The target is a MarR family protein.

Target sequence: MECSMTKVEIELFMREFADDYESKEMLRLLGRHPYCRFNLQALADSLGMKPKDLGRTINRLQEKGLVRTFESKDKALYALTENEAWRDLITKTAALDYRQMANLESVP

Starting nanobody sequence: QLQLVESGGGLVQAGGSMRLSCAASGSIIGYVMGWHRQAPGKQRELVAAILGTATKYDDSVKGRFTISRDNTKNTVYLQMNSLKVEDTAVYYCARYRNGDPDLNYWGQGTQVTVSS

Predicted complex (target, then binder):
Amino acid sequence: MECSMTKVEIELFMREFADDYESKEMLRLLGRHPYCRFNLQALADSLGMKPKDLGRTINRLQEKGLVRTFESKDKALYALTENEAWRDLITKTAALDYRQMANLESVP
Amino acid sequence: QLQLVESGGGLVQAGGSMRLSCAASGSIIGYVMGWHRQAPGKQRELVAAILGTATKYDDSVKGRFTISRDNTKNTVYLQMNSLKVEDTAVYYCARYRNGDPDLNYWGQGTQVTVSS
Repeated sequence: MECSMTKVEIELFMREFADDYESKEMLRLLGRHPYCRFNLQALADSLGMKPKDLGRTINRLQEKGLVRTFESKDKALYALTENEAWRDLITKTAALDYRQMANLESVP
Repeated sequence: QLQLVESGGGLVQAGGSMRLSCAASGSIIGYVMGWHRQAPGKQRELVAAILGTATKYDDSVKGRFTISRDNTKNTVYLQMNSLKVEDTAVYYCARYRNGDPDLNYWGQGTQVTVSS
């Protein structure tokens, strides 16, 4: 029994939700830390990006139902969705290295 | 448990068209849905799969078959055009369970027969 997503599932997930670098890296981070809540600076630091460059990606992933936002006092915190199907897909995808992901993109 | 019921199969002449439907008893949102087929004496093979708006097709059906879905009806479709005798098979609908084929849900299948 394979413990990871099939090539078809991974390929379709990447095409639908993570077709750009920022989305891939954010989902990879959240999938590797599925119980963490990040403020914007923590996300930026972990991704090696500036906070101002993450807003579009965060909004897109929220609209798709993959990222949750929590209000804590004056700051927003961001976390992986509670939807079990999405959590399972995202955590399994985050376990792949980028070479595995690149190989899947070349499969018809 | 989740039930998948295929319909729309039957006999069709080569070059014809047919549309298969797969009604699910529960939500298909967040799952890869697929159509597979099995011809006599052959292994079951992927025909098409969909997640959200993203699709994938077997090379033998590209340009002829279209997978689509209606989330409000929990239904997946397979539009089959320019049918060939080689497309004759039992077609099965599946809801994937994240890399575990033993946990996939399968329908009972619907026969598609393409006559020359």

All structures and binding effects described here are computed predictions, not measurements.

The first trial is Lys56Tyr, in the binder's CDR2 loop (numbering is sequential along each chain). This form is predicted to grip the target about as tightly as the starting design, which remains the baseline. Lysine rests against target Val8 and forms a salt bridge with target Glu11. Tyrosine gives up both and only grazes target Leu12, so the contacts don't explain why the swap is tolerated.

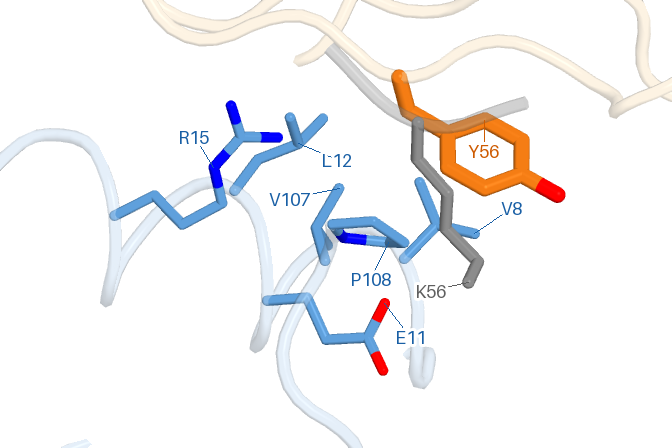
Lys56Tyr near target Val8, Glu11 and Leu12, with the old side chain in gray, the new one in orange and target residues in blue. Throughout, dashed lines are the polar contacts of just the one model drawn; the description keeps to bonds found in a majority of the models.

From what the model says, Lys56His likely has little effect on binding. Histidine stays against target Val8 and replaces the salt bridge to target Glu11 with a hydrogen bond, while the binder's framework residue Leu46 also reaches that valine. This may be a roughly even trade, and the baseline keeps its lysine.

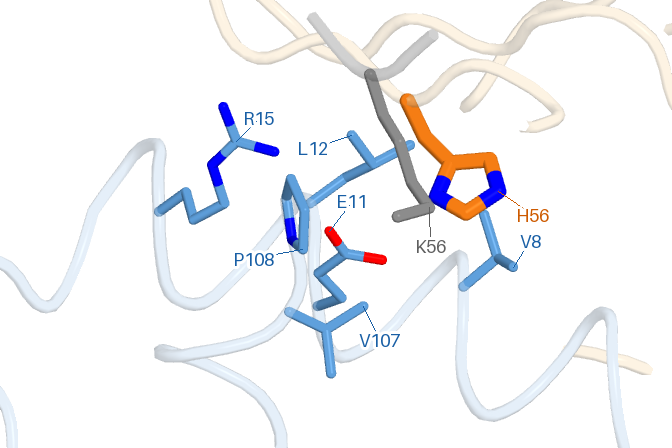
Lys56His beside target Val8, Glu11 and Leu12.

The modeled complex suggests that Val32Arg, in CDR1, greatly loosens binding. Valine sits against Glu9 and Leu12 on a target helix, but with arginine the binder has no reliable placement. Although the glutamate could offer a charge partner, a long, charged side chain probably fits poorly beside the leucine.

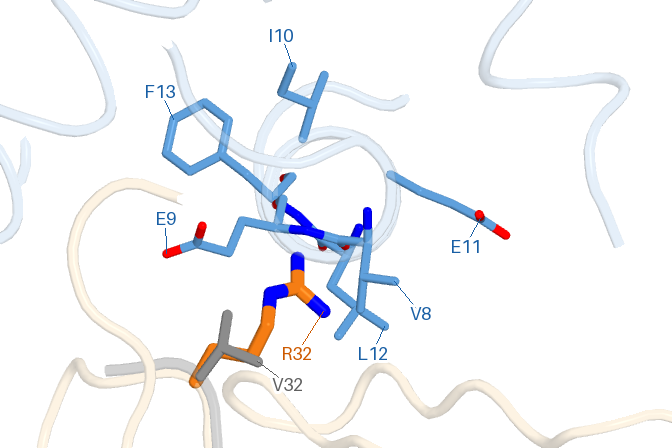
Val32Arg laid onto the earlier design's pose, near target Val8, Glu9 and Leu12.

Bearing Arg97Tyr + Asn98Val in CDR3, the binder is expected to bind with about the same strength. Arg97 only brushes target Glu9, whereas tyrosine lies against target Asp88 and hydrogen-bonds to it. Valine touches target Glu9, Leu89 and Lys92, but the hydrogen bonds from binder Asn98 to target Glu9, Asp88 and Lys92 disappear, as does the one from binder Gly99 to Glu9. Gains and losses seem to cancel, and neither substitution is kept.

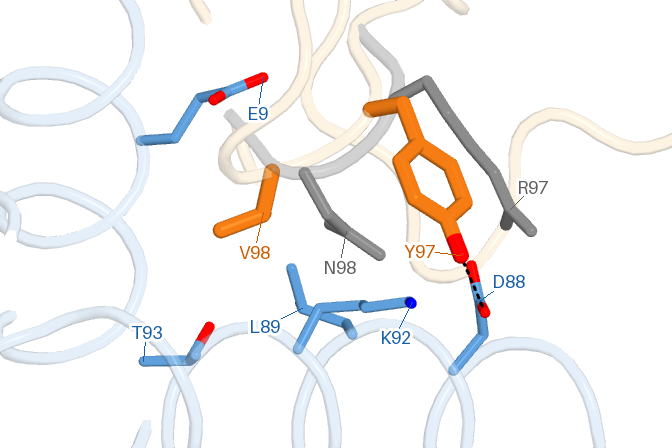
Arg97Tyr + Asn98Val near target Glu9, Asp88, Leu89 and Lys92, with the old binder laid onto the new pose.

Lys56Arg, according to the prediction, probably makes a better binder. Like lysine, arginine touches target Val8 and forms a salt bridge with target Glu11, and elsewhere binder Ile29 now meets target Trp86. Arginine's longer reach and broad charged tip may let it hold the same partners with better geometry. This design becomes the baseline.

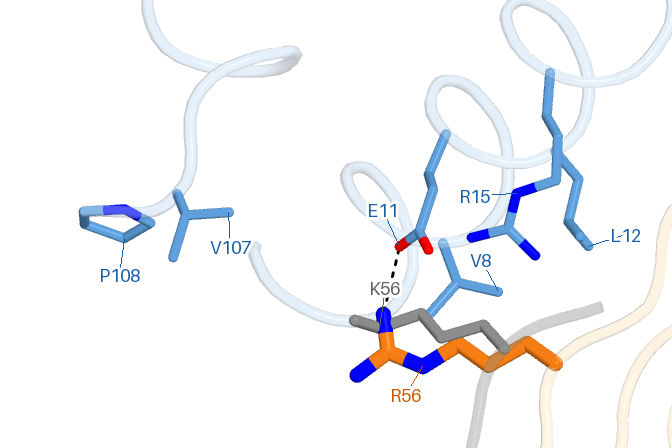
Lys56Arg beside target Val8, Glu11 and Pro108.

The Leu51Lys form, altered in CDR2, is predicted to grip the target far less tightly. In the baseline, Leu51 nestles among target Leu12, Phe13, Trp86 and Leu89, a hydrophobic patch where two helical stretches meet. With lysine, no dependable complex emerges, plausibly because burying a charge there is costly.

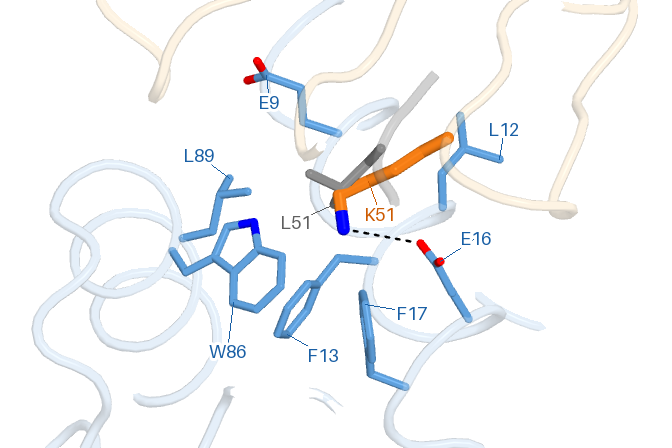
Leu51Lys among target Leu12, Phe13, Trp86 and Leu89.

The model indicates that Leu51Val + Arg56Tyr likely diminishes binding sharply. The binder's position becomes too uncertain to assign contacts. Valine has less reach than leucine into the patch around target Phe13 and Trp86, and tyrosine cannot form arginine's salt bridge with target Glu11. Either could hurt, and this trial doesn't separate them.

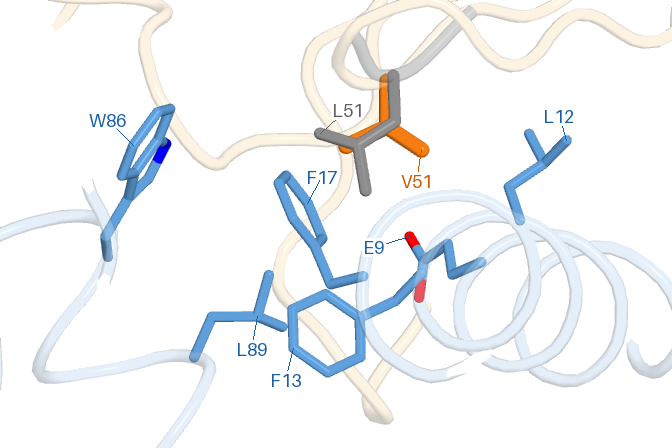
Leu51Val among target Leu12, Phe13, Trp86 and Leu89.

In the modeled complex, Arg56Trp loosens binding relative to the baseline. Tryptophan leans on target Val8 and Leu12, but the salt bridge to target Glu11 is gone, along with the contact between binder Ile29 and target Trp86. An aromatic surface apparently cannot replace what arginine offers here, so Arg56 stays.

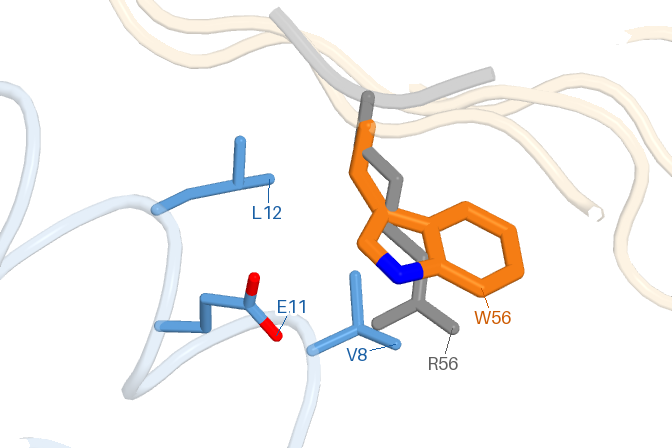
Arg56Trp beside target Val8, Glu11 and Leu12.

With Thr53Asn + Pro101Asp, the binder is expected to bind less strongly. In CDR2, asparagine keeps the backbone hydrogen bond to target Glu16 but loses the one from threonine's side chain. Position 101, in CDR3, has no lasting contact before or after, though nearby binder Gly99 loses its backbone bond to target Glu9 and binder Tyr96 reaches target Val8. Removing the proline might relax that loop, but the decline can't be assigned to either substitution alone.

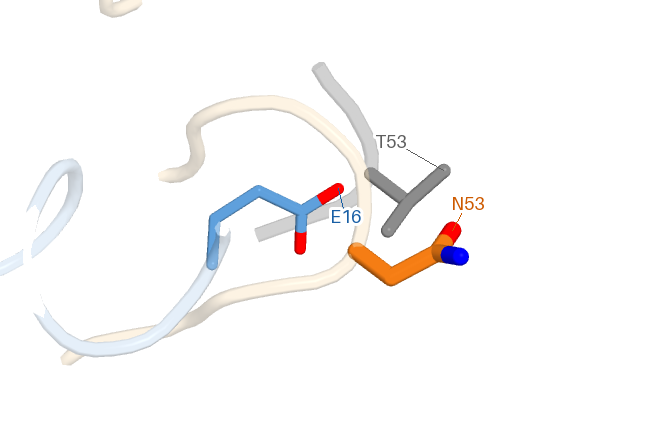
Thr53Asn next to target Glu16.

For Leu51Thr, the forecast is a much worse binder. Leucine's contacts with target Leu12, Phe13, Trp86 and Leu89 give way to a complex with no trustworthy arrangement. Threonine is shorter and carries a hydroxyl, so it probably underfills the patch while bringing a polar group into oily surroundings.

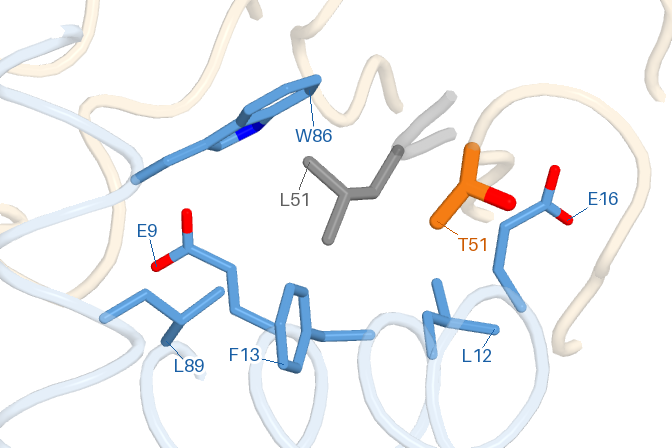
Leu51Thr among target Leu12, Phe13, Trp86 and Leu89.

The Leu51Trp form is computed to hold the target less tightly. Tryptophan retains target Leu12, Phe13 and Trp86, loses Leu89, and extends to target Glu16, Phe17, Lys64 and Leu66. The binder shifts, and its Ile29 and Tyr31 come away from target Trp86 and Ala85, respectively. The large ring seems to suit the patch's chemistry while being too bulky to leave CDR1 seated.

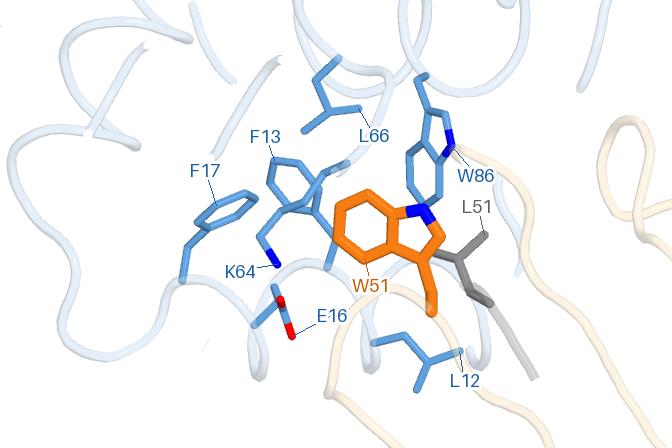
Leu51Trp with target Leu12, Phe13, Phe17, Lys64, Leu66 and Trp86.

Going by the model, Gly30Leu in CDR1 likely diminishes binding. Glycine lies at the very edge of contact with target Ala85, Trp86 and Leu89. Leucine presses against Trp86, but binder Ile29 loses its own hold on that ring, so the new side chain may just displace its neighbor. A new hydrogen bond from binder Arg56 to the backbone of target Pro108 and a contact between binder Asn98 and target Ala85 don't rescue it.

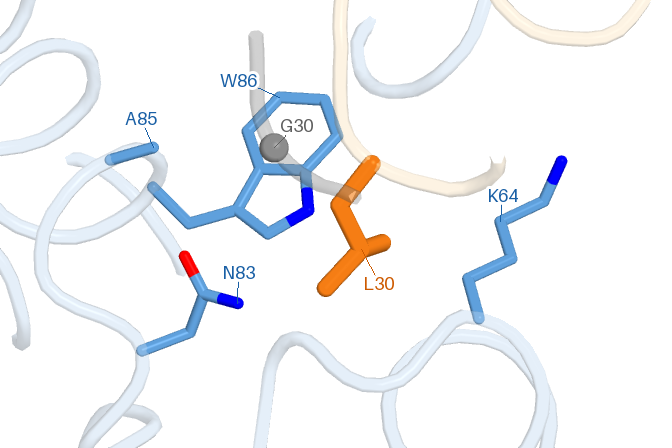
Gly30Leu near target Asn83, Ala85 and Trp86.

The modeling suggests that Leu51His loosens binding dramatically, leaving no convincing bound arrangement. Histidine is fairly close to leucine in size, but its ring nitrogens need hydrogen-bond partners. Polarity is therefore the likelier problem among target Leu12, Phe13, Trp86 and Leu89, and the baseline keeps Leu51.

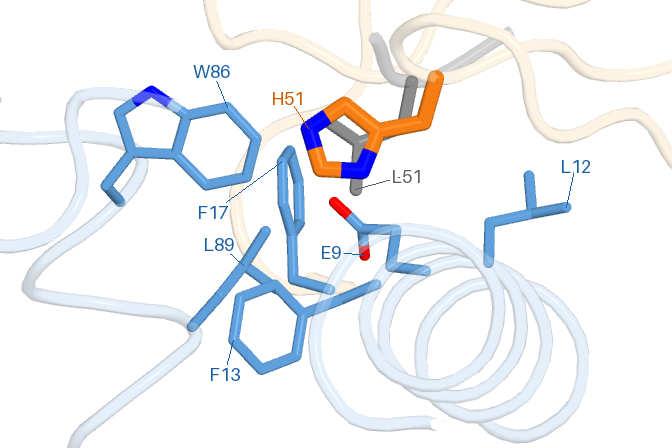
Leu51His among target Leu12, Phe13, Trp86 and Leu89.

Carrying Val32Met + Thr53Gly, the binder is predicted to bind more strongly. Where valine touches target Glu9 and Leu12, flexible methionine runs along target Met5, Val8 and Glu9. Glycine keeps the backbone hydrogen bond to target Glu16, so threonine's side-chain bond appears dispensable in this combination. Binder Leu46 and Asn98 gain contact with target Met5 and Glu9, while binder Ile29, Ala54 and Tyr96 part from target Trp86, Arg15 and Glu9, respectively. Neither substitution can be credited alone, and both enter the baseline.

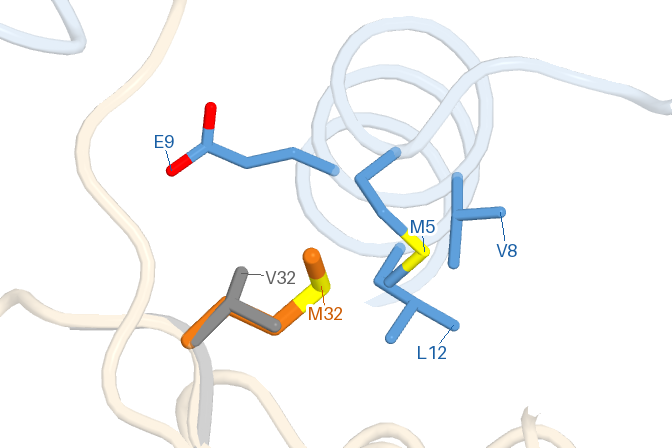
Val32Met alongside target Met5, Val8, Glu9 and Leu12.

Gly30Ile comes out of the calculation as a probably worse binder. Isoleucine settles against target Trp86, which glycine only skims, and binder Gly99 gains a backbone hydrogen bond to target Glu9. However, binder Leu51 loses target Leu89, and binder Asn98 no longer rests against Glu9. As with leucine, bulk at position 30 seems to disturb the surrounding fit, and glycine stays.

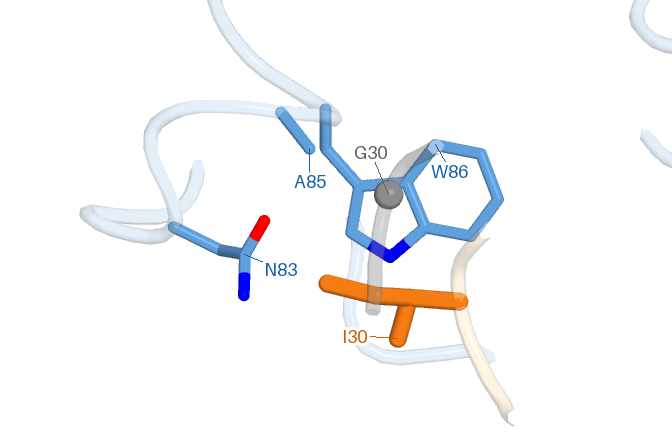
Gly30Ile near target Asn83, Ala85 and Trp86.

The Gly99Phe form, changed in CDR3, is predicted to grip the target more tightly. Glycine hardly reaches target Thr6, whereas phenylalanine lodges among target Ile10, Leu89, Lys92 and Leu96, probably covering a nonpolar surface that was underused. The loop's other contacts reorganize: binder Arg97 gains a salt bridge with target Glu9 and a hydrogen bond to the backbone of target Ala85, while binder Asn98 leaves target Leu89 and Lys92 for Met5 and Thr6. Binder Ile29 also returns to target Trp86. Phe99 joins the baseline.

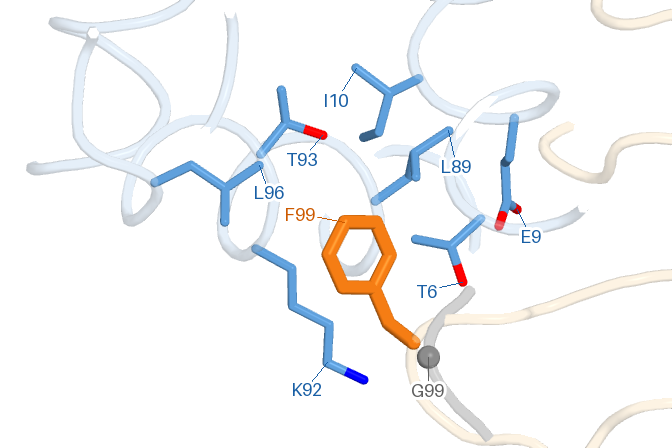
Gly99Phe among target Ile10, Leu89, Lys92 and Leu96.

From what the model says, Gly30Ala + Asn98Phe likely diminishes binding by a wide margin. Alanine makes fuller contact than glycine with target Ala85 and Trp86, but binder Ile29 loses that tryptophan. Phe98 gives up asparagine's hydrogen bonds to target Met5 and Glu9, lying instead against target Glu9, Ile10, Leu89, Lys92 and Thr93, with a backbone bond to Lys92. Binder Phe99 picks up target Thr6, and binder Arg97 loses its links to target Glu9 and Ala85. The adjacent rings may compete for one surface, though the alanine could share the blame. Neither substitution is kept.

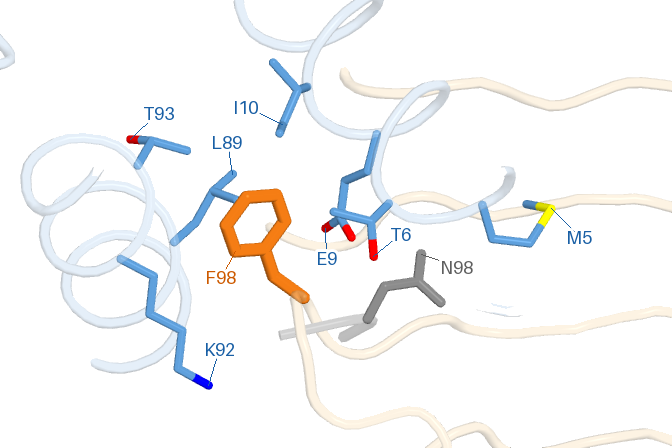
Asn98Phe with target Met5, Glu9, Ile10, Leu89 and Lys92.

The best design overall carries Val32Met + Thr53Gly + Lys56Arg + Gly99Phe. It is predicted to bind far better than the starting nanobody, and its interface is modeled with confidence.

Final sequence: QLQLVESGGGLVQAGGSMRLSCAASGSIIGYMMGWHRQAPGKQRELVAAILGGATRYDDSVKGRFTISRDNTKNTVYLQMNSLKVEDTAVYYCARYRNFDPDLNYWGQGTQVTVSS

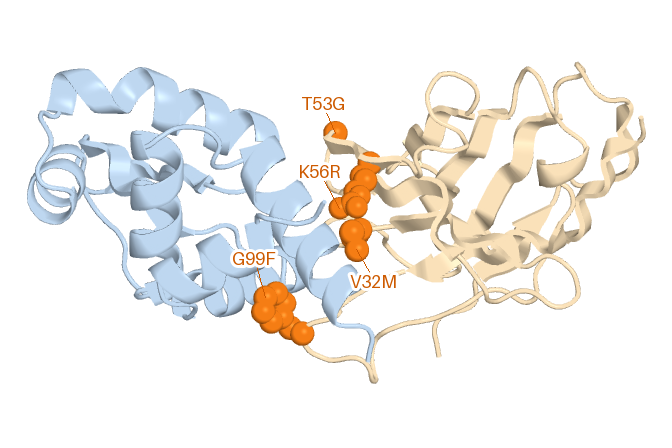
The whole final complex, with the target in pale blue, the binder in pale orange and the side chains that differ from the start as orange spheres.

For this target, the predictions favor well-sized hydrophobic side chains laid against its helices. Binder position 51 wants leucine, facing target Leu12, Phe13, Trp86 and Leu89. Position 99 benefits from phenylalanine against target Ile10, Leu89, Lys92 and Leu96. Methionine at 32, tested only together with glycine at 53, ends up along target Val8, Glu9 and Leu12.

Polar contacts surround that core. Arginine is the favored residue at binder position 56, opposite target Glu11. Binder Arg97 pairs with target Glu9 and Asp88, binder Asn98 hydrogen-bonds to target Met5 and Glu9, and binder residues 53 to 55 make backbone hydrogen bonds with target Arg15 and Glu16.

The predictions argue against polar, charged or oversized side chains at binder position 51, arginine at 32, bulk at 30, and trading Arg56 for an aromatic ring. A second phenylalanine beside Phe99 is also suspect, although it is never tested alone. Added bulk appears to pay when it reaches free surface on the target and leaves the binder's other anchors in place.